User: The target is a DUF3284 domain-containing protein from Bacillota.

Target sequence: MQTTIRLNVNDKDLFEIMERSLLQEVNAQGKKQYKPSDIGKGFSYTKRSGKRQVKVHILNWKKPHLYEARFTSDQDMIEVAYQLDPISDRQVDVTYKEVYRKNGKDKSTFTTRLVEKKAVKQAVRMLKAVEKAIQEDHSS

Starting nanobody, numbered sequentially along the chain: EVQLVESGGGLVQTGDSLRLSCAASGSIFSSIISAWFRQAPGKQRELVARVLIGGKTAYADFAKVRFTISRDTAKQTVYLQMSSLRPEDTAVYYCAVLTFFGQYWGQGTQVTVSS

Structure prediction before any mutation:
Amino acid sequence: MQTTIRLNVNDKDLFEIMERSLLQEVNAQGKKQYKPSDIGKGFSYTKRSGKRQVKVHILNWKKPHLYEARFTSDQDMIEVAYQLDPISDRQVDVTYKEVYRKNGKDKSTFTTRLVEKKAVKQAVRMLKAVEKAIQEDHSS
Amino acid sequence: EVQLVESGGGLVQTGDSLRLSCAASGSIFSSIISAWFRQAPGKQRELVARVLIGGKTAYADFAKVRFTISRDTAKQTVYLQMSSLRPEDTAVYYCAVLTFFGQYWGQGTQVTVSS
Repeated sequence: MQTTIRLNVNDKDLFEIMERSLLQEVNAQGKKQYKPSDIGKGFSYTKRSGKRQVKVHILNWKKPHLYEARFTSDQDMIEVAYQLDPISDRQVDVTYKEVYRKNGKDKSTFTTRLVEKKAVKQAVRMLKAVEKAIQEDHSS
Repeated sequence: EVQLVESGGGLVQTGDSLRLSCAASGSIFSSIISAWFRQAPGKQRELVARVLIGGKTAYADFAKVRFTISRDTAKQTVYLQMSSLRPEDTAVYYCAVLTFFGQYWGQGTQVTVSS
């Protein structure tokens, strides 16, 4: 399931925030400190989500326009993509895509679509919060 | 998972000052919003102060004059400077951050203000 929203922010600023957040999550997993240059297609790490181990695999990383990753556990798989299409130096179209599947099942179901719909709504709320924070910092 | 660690809490007297610190364990601290919340016994958690990624701040009315939130990006630390402390400031103080991928909380630090 996917959606596209327009934000009144620069694509590079938005992608930088995403990159910083990814590095913070990656660096929280151990004592080694990764740098932005370490992140790219094929990069992977493991994190805990509650009691579960989740493997994260970066499928695409094309600054400042594309982030795509796969999240895999023993029960399910999530693929997420953020595509940033600049409109101007002050506006970007963001396409968020999420695909949720239970392990061993390739089909979209009513339940998987409900999970994806909820995730899309949460992503839109997050993107609007990021837009507001960036705009408030720039207004002075 | 990102873990936040608060420090600087303790027992103080009315009128004292106290500085709380919050750091992320083992990583570069980079957040869209960094905030302090507090929760007194029997009350709901409430915002004290927040700072945005670019440095702009906001405060709850009770904190507006007496408390200062700040960030040291070199040390990757967020501070809450509290002055003119009162018994009603007694609470557990929590650090929270919003990143692109989620919201994270510390375990809290106790601040107790005696009369």

Reply: All structures and binding effects here are computed estimates that would need checking by experiment.

User: The first step is K56H with T99Q. Binder K56, in CDR2, hydrogen bonds to target E136, S139 and S140 and lies against D137, while T99, in CDR3, grazes target S21, Q24 and M126. Would this hurt the binder's grip?

Reply: Yes, it is predicted to weaken binding. The pose shifts, and H56 keeps only the packing on target D137. Histidine probably lacks lysine's reach to the target's tail.

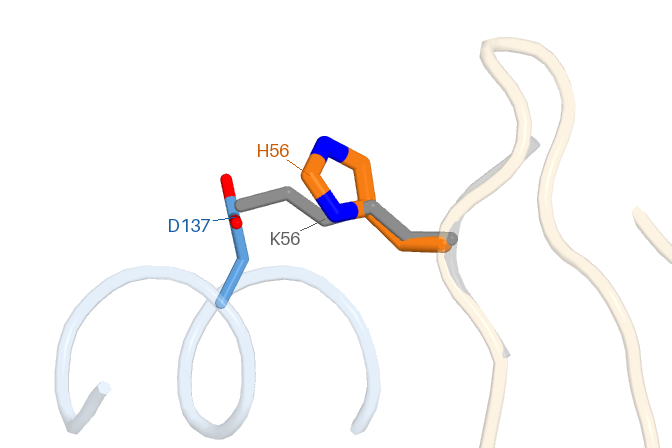
K56H beside target D137, with the old binder laid onto the new pose; old side chains are gray, new ones orange and the target blue. The close-ups each come from a single predicted structure, whose polar contacts are dashed; the text counts only contacts that most of the models share.

User: Next come S27N, I28A, G54R and F100Y. Binder S27 and I28 skim the target around Q24, and G54's backbone bonds to target D137. F100 packs against target I17, M18, Y82 and L127, and its backbone bonds to S21. Does this undermine the current lead?

Reply: Yes, severely, in the prediction. No reliable pose emerges, so contacts cannot tell us which mutation is responsible.

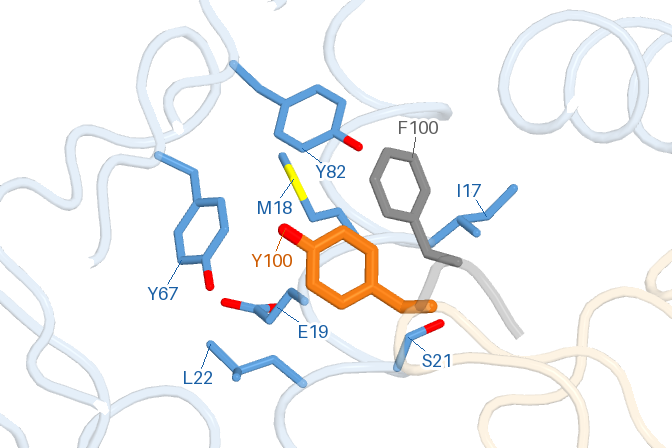
F100Y on the earlier pose, near target I17, M18 and Y82.

User: What about I28V, G54F, L98A and G102N? Besides changing positions 28 and 54, these replace L98, which rests on target M126, and G102, which brushes it. Does that favour binding or disfavour it?

Reply: It is predicted to disfavour it. N102 gains a hydrogen bond to target E25, but A98 loses steady contact, F54 trades the D137 bond for packing, and binder K56 releases target E136. The losses seem to outweigh the gain.

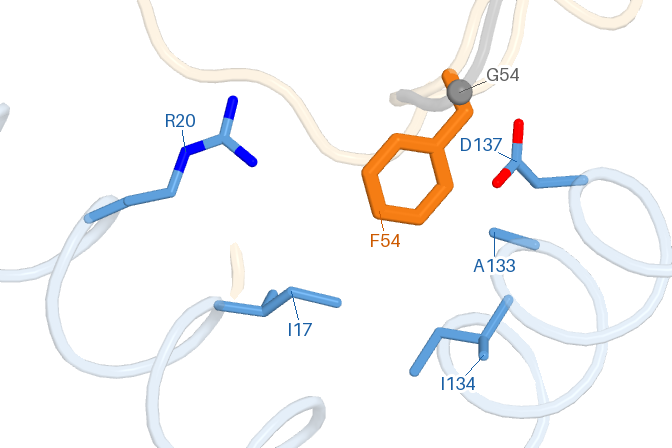
G54F beside target D137.

User: Take F29Y, S30N, L52H and K56S. Binder F29 grazes target Q24, S30 leans on R20, L52 covers A133, E136 and D137, and K56 holds the tail. Would the grip suffer?

Reply: Yes, modelled binding weakens, with no dependable pose. Serine may be too short to replace K56, though nothing isolates it.

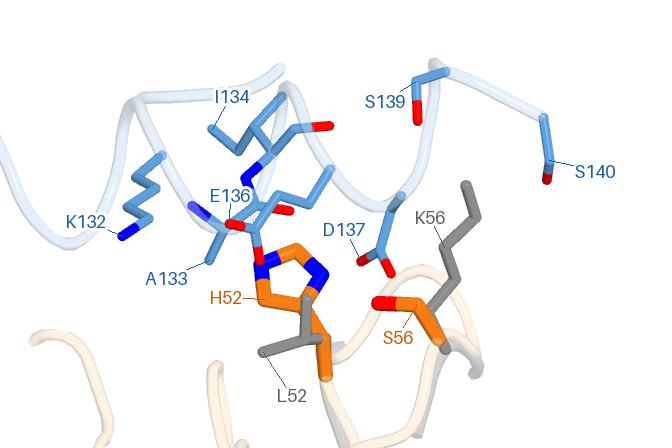
K56S and L52H on the earlier pose, near target E136, D137 and S139.

User: Now G26S, F29H, L52P and G54P. Binder G26 and F29 only brush target N27 and Q24, while L52 and G54 both meet D137. Does this undercut the current lead?

Reply: Yes, it is expected to, and the pose is uncertain. Proline restricts the backbone and has no amide hydrogen to donate, so two could disrupt CDR2.

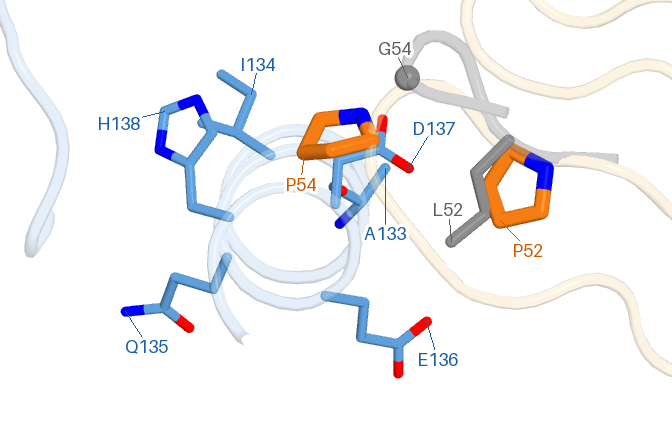
G54P and L52P on the earlier pose, near target E136 and D137.

User: How do S27R, I32A, G54Y and F100N affect binding? Binder I32 sits against target I17 and V130, on the nonpolar surface F100 also uses. S27 makes glancing contacts, and G54 bonds to target D137.

Reply: The prediction strongly disfavours them and gives no trustworthy pose. Shrinking I32 and making position 100 polar plausibly removes much of the hydrophobic contact.

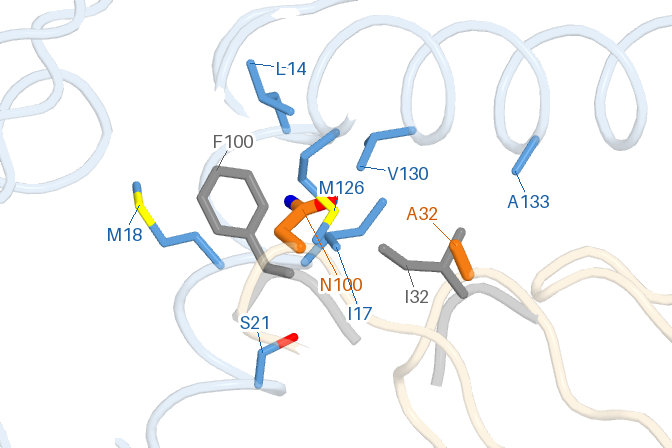
F100N and I32A on the earlier pose, near target I17, M18 and V130.

User: Would I28L with T99I hurt the grip? Both old residues only skim the target, around Q24.

Reply: Yes, predicted binding is far weaker, with no reliable pose. Such light contacts do not explain the size of the loss.

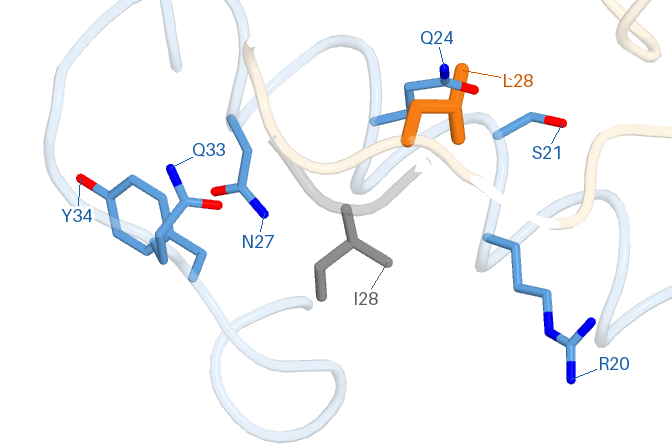
I28L on the earlier pose, near target Q24, N27 and Q33.

User: Consider I33F, I53L, G54E and F100M. Binder I33 has no steady contact, I53 grazes target I17, R20 and D137, G54 bonds to D137, and F100 lies among the nonpolar residues. Do these undermine the current lead?

Reply: Yes, by a wide computed margin, and the pose is unresolved. E54 could repel target D137, and flexible methionine may be a poor substitute for a flat ring.

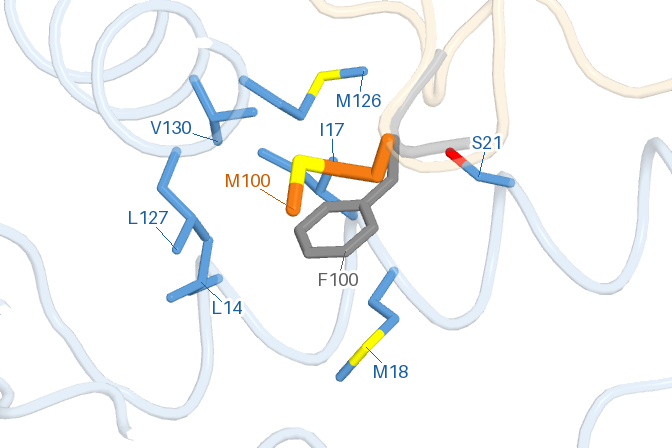
F100M on the earlier pose, near target I17, M18 and L127.

User: Then I28T, L52V, I53L and G54Y. Binder I28 and I53 touch lightly, L52 spans target A133, E136 and D137, and G54 bonds to D137. Is binding favoured?

Reply: No, it is predicted to be disfavoured. L53 packs against target I17 and R20, and Y54 adds packing while keeping the backbone bond. However, V52 reaches only D137, and binder K56 loses its bond to target E136. Losing hold of E136 may be the cost.

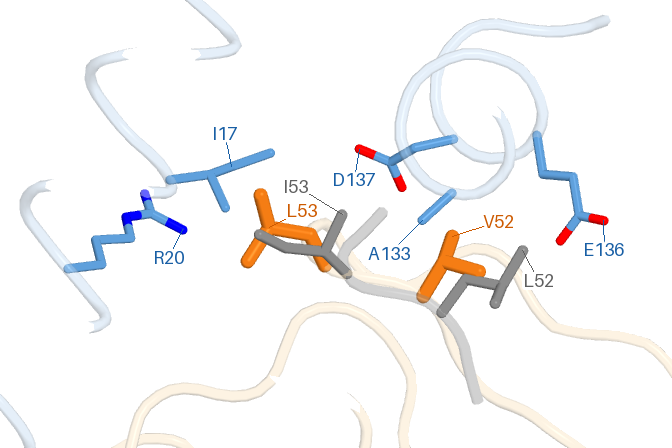
L52V and I53L near target I17, R20 and D137.

User: Would I32L with L98E loosen the grip? Binder I32 contacts target I17 and V130, and L98 contacts M126.

Reply: Yes, greatly, according to the prediction, which finds no convincing pose. A charged glutamate against nonpolar target M126 is the likelier culprit.

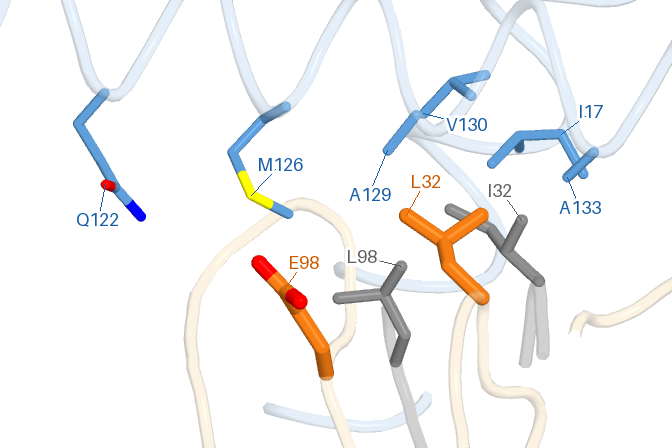
I32L and L98E near target I17, M126 and V130.

User: Next are G26N, I28N, F100Y and F101T. Binder G26 and I28 are peripheral, while F101, next to F100, nestles against target M18, S21, L22 and Y67. Does this undermine the current lead?

Reply: Yes, the computed loss is large and the pose unreliable. Small, polar threonine probably cannot cover the surface that F101 does.

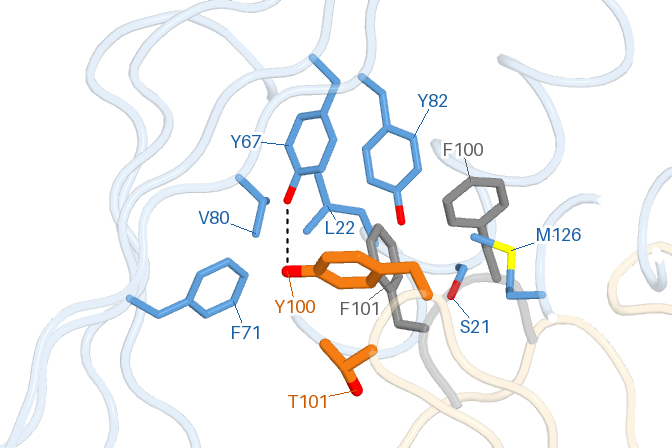
F100Y and F101T near target L22, Y67 and Y82.

User: And I28T, S30P, I53Q and F101N? Binder I28 and I53 graze the target, S30 rests on its R20, and F101 lies by its M18 and L22. Is binding favoured or disfavoured?

Reply: Heavily disfavoured in the model, without a dependable pose. This again suggests position 101 needs a hydrophobic side chain, though the other mutations may contribute.

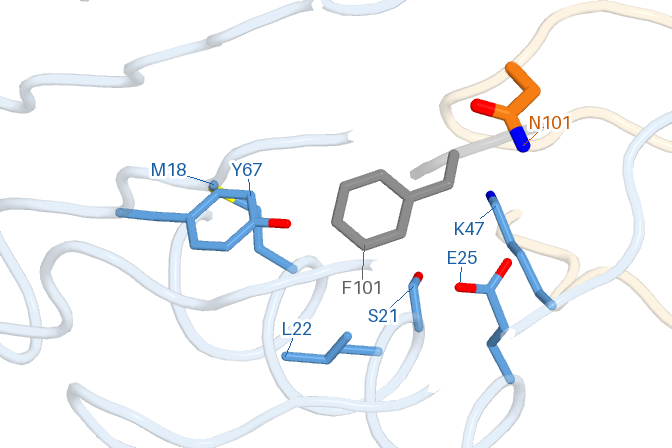
F101N near target M18, L22 and Y67.

User: Take G26S, S30G, I32L and I53K. Binder G26 brushes target N27, S30 rests on R20, I32 on I17 and V130, and I53 grazes I17, R20 and D137. Would these hurt the grip?

Reply: No, they are predicted to improve it, and this variant becomes the current lead. G30 and K53 make backbone hydrogen bonds to target R20 and D137 respectively, and L32 packs against I17 and A133. Binder S31 and T99 also gain bonds to target Q24 and S21. The added bonds may outweigh placing K53 near the like-charged target R20. Leucine is evidently tolerated at 32, which casts more suspicion on L98E earlier.

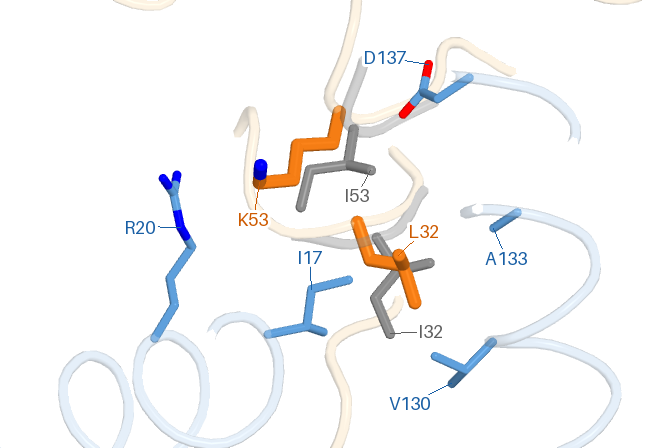
I32L and I53K near target I17, R20, A133 and D137.

User: From that design come I28T, K53H, K56M and F101W. Binder I28 now packs against target Q24, K53 bonds to D137, K56 to E136 and S139, and F101 reaches Y82 as well. Does this undermine the current lead?

Reply: Yes, markedly, in the prediction, and no pose is trustworthy. Methionine cannot make lysine's side-chain hydrogen bonds, and tryptophan may be too bulky at 101.

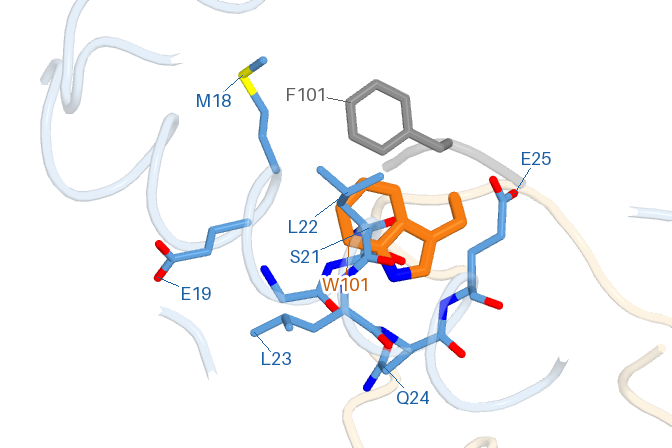
F101W on the earlier pose, near target M18, S21 and L22.

User: What of L52Y with G54S? Binder L52 lies on target A133, E136 and D137, and G54 bonds to D137 through its backbone. Does the pair favour binding?

Reply: It strongly favours predicted binding, and both mutations join the current lead. Y52 packs against target E136 and D137 and hydrogen bonds to E136. S54 keeps the backbone bond to D137 and adds a side-chain one. Hydroxyl donors suit these carboxylates, which probably more than offsets two CDR3 bonds lost at target S21.

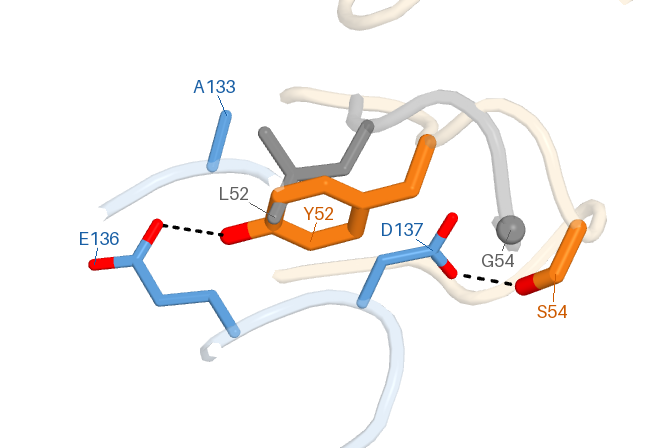
L52Y and G54S near target A133, E136 and D137.

User: Now S26G, F29S, S31F and T99N. Binder S26 rests on target A28 and S31 on R20, F29 has no steady contact, and T99 skims S21, Q24, M126 and V130. Would the grip suffer?

Reply: No, it is expected to improve, and all four enter the current lead. G26 loses contact, but S29 hydrogen bonds to target R20, F31 packs against Q24, and N99 lies on S21 and bonds to Q24. Small polar side chains appear to suit this polar stretch of helix, although no single mutation can take the credit.

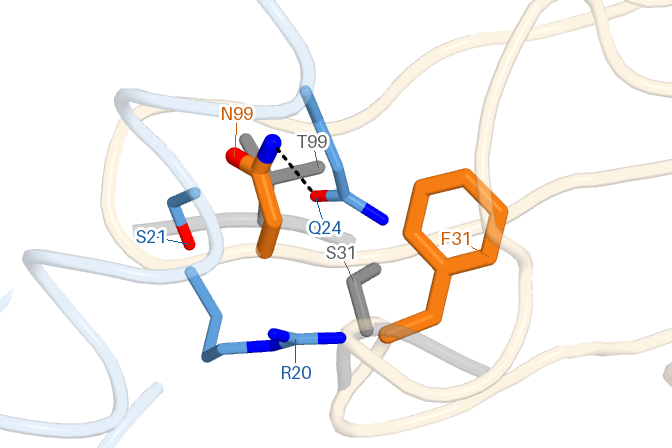
T99N and S31F near target R20, S21 and Q24.

User: Consider G30S, Y52L, K53L and N99T. Binder G30 grazes target R20 and Q24, while Y52, K53 and N99 hydrogen bond to target E136, D137 and Q24 respectively. Does this undermine the current lead?

Reply: Yes, modelled binding falls. S30 gains packing, but all three bonds vanish, and binder K56 trades its bonds to target E136 and S139 for one to D137. Packing alone seems insufficient at these polar sites.

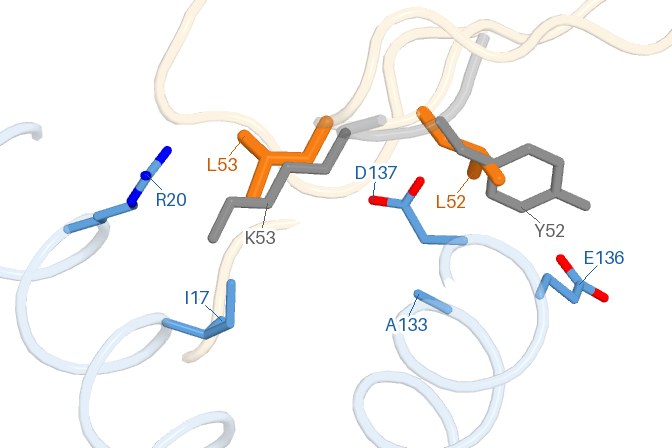
Y52L and K53L near target R20, E136 and D137.

User: Do L32I and F100Y favour binding or disfavour it? Binder L32 touches target I17, V130 and A133. F100 packs against target L14, I17, M18, Y82 and L127, with a backbone bond to S21.

Reply: The prediction sharply disfavours them. I32 keeps the same partners, while Y100 swaps target I17 for V130. Binder K53 loses its bond to target D137, and F101 its contact with Y82. These modest changes do not fully explain the drop, but burying a hydroxyl among nonpolar residues may be costly.

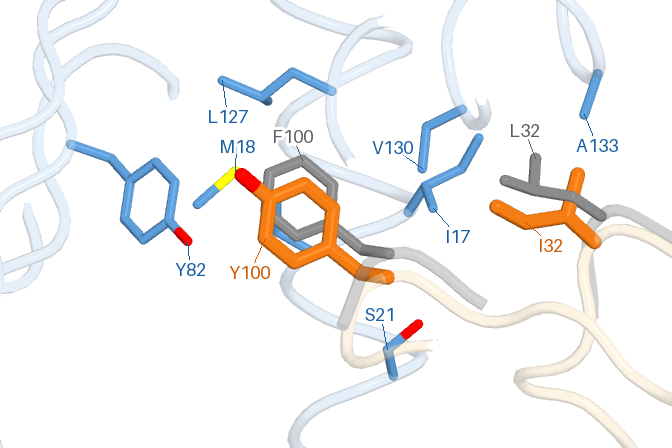
F100Y and L32I near target I17, M18, Y82 and V130.

User: Which design is best overall?

Reply: The one carrying F29S, S30G, S31F, I32L, L52Y, I53K, G54S and T99N, with position 26 back to glycine. It is predicted to bind far better than the start, with a confidently modelled interface.

Final sequence: EVQLVESGGGLVQTGDSLRLSCAASGSISGFLISAWFRQAPGKQRELVARVYKSGKTAYADFAKVRFTISRDTAKQTVYLQMSSLRPEDTAVYYCAVLNFFGQYWGQGTQVTVSS

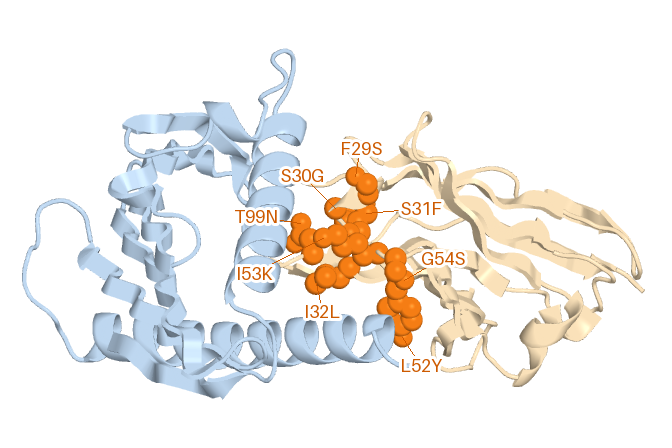
The whole final complex, with the target pale blue, the binder pale orange and side chains that differ from the start as orange spheres.

User: What does this target want from a binder?

Reply: The predictions favour a hydrophobic centre flanked by hydrogen bonds. Binder F100 and F101 cover target L14, I17, M18, L22, Y67, Y82 and L127, with L32 alongside on I17, V130 and A133. Every variant replacing either phenylalanine fares far worse, though always with other mutations present.

At target E136, D137 and S139, the predictions favour donors: binder Y52, a small S54, the backbone of K53 and the long side chain of K56. At target R20, S21 and Q24, they favour small polar residues such as binder S29 and N99, with F31 supplying packing.

They argue against prolines in CDR2, bulky or charged residues at binder position 54, a charge at 98, and giving up the bonds to target E136 and D137 for packing alone.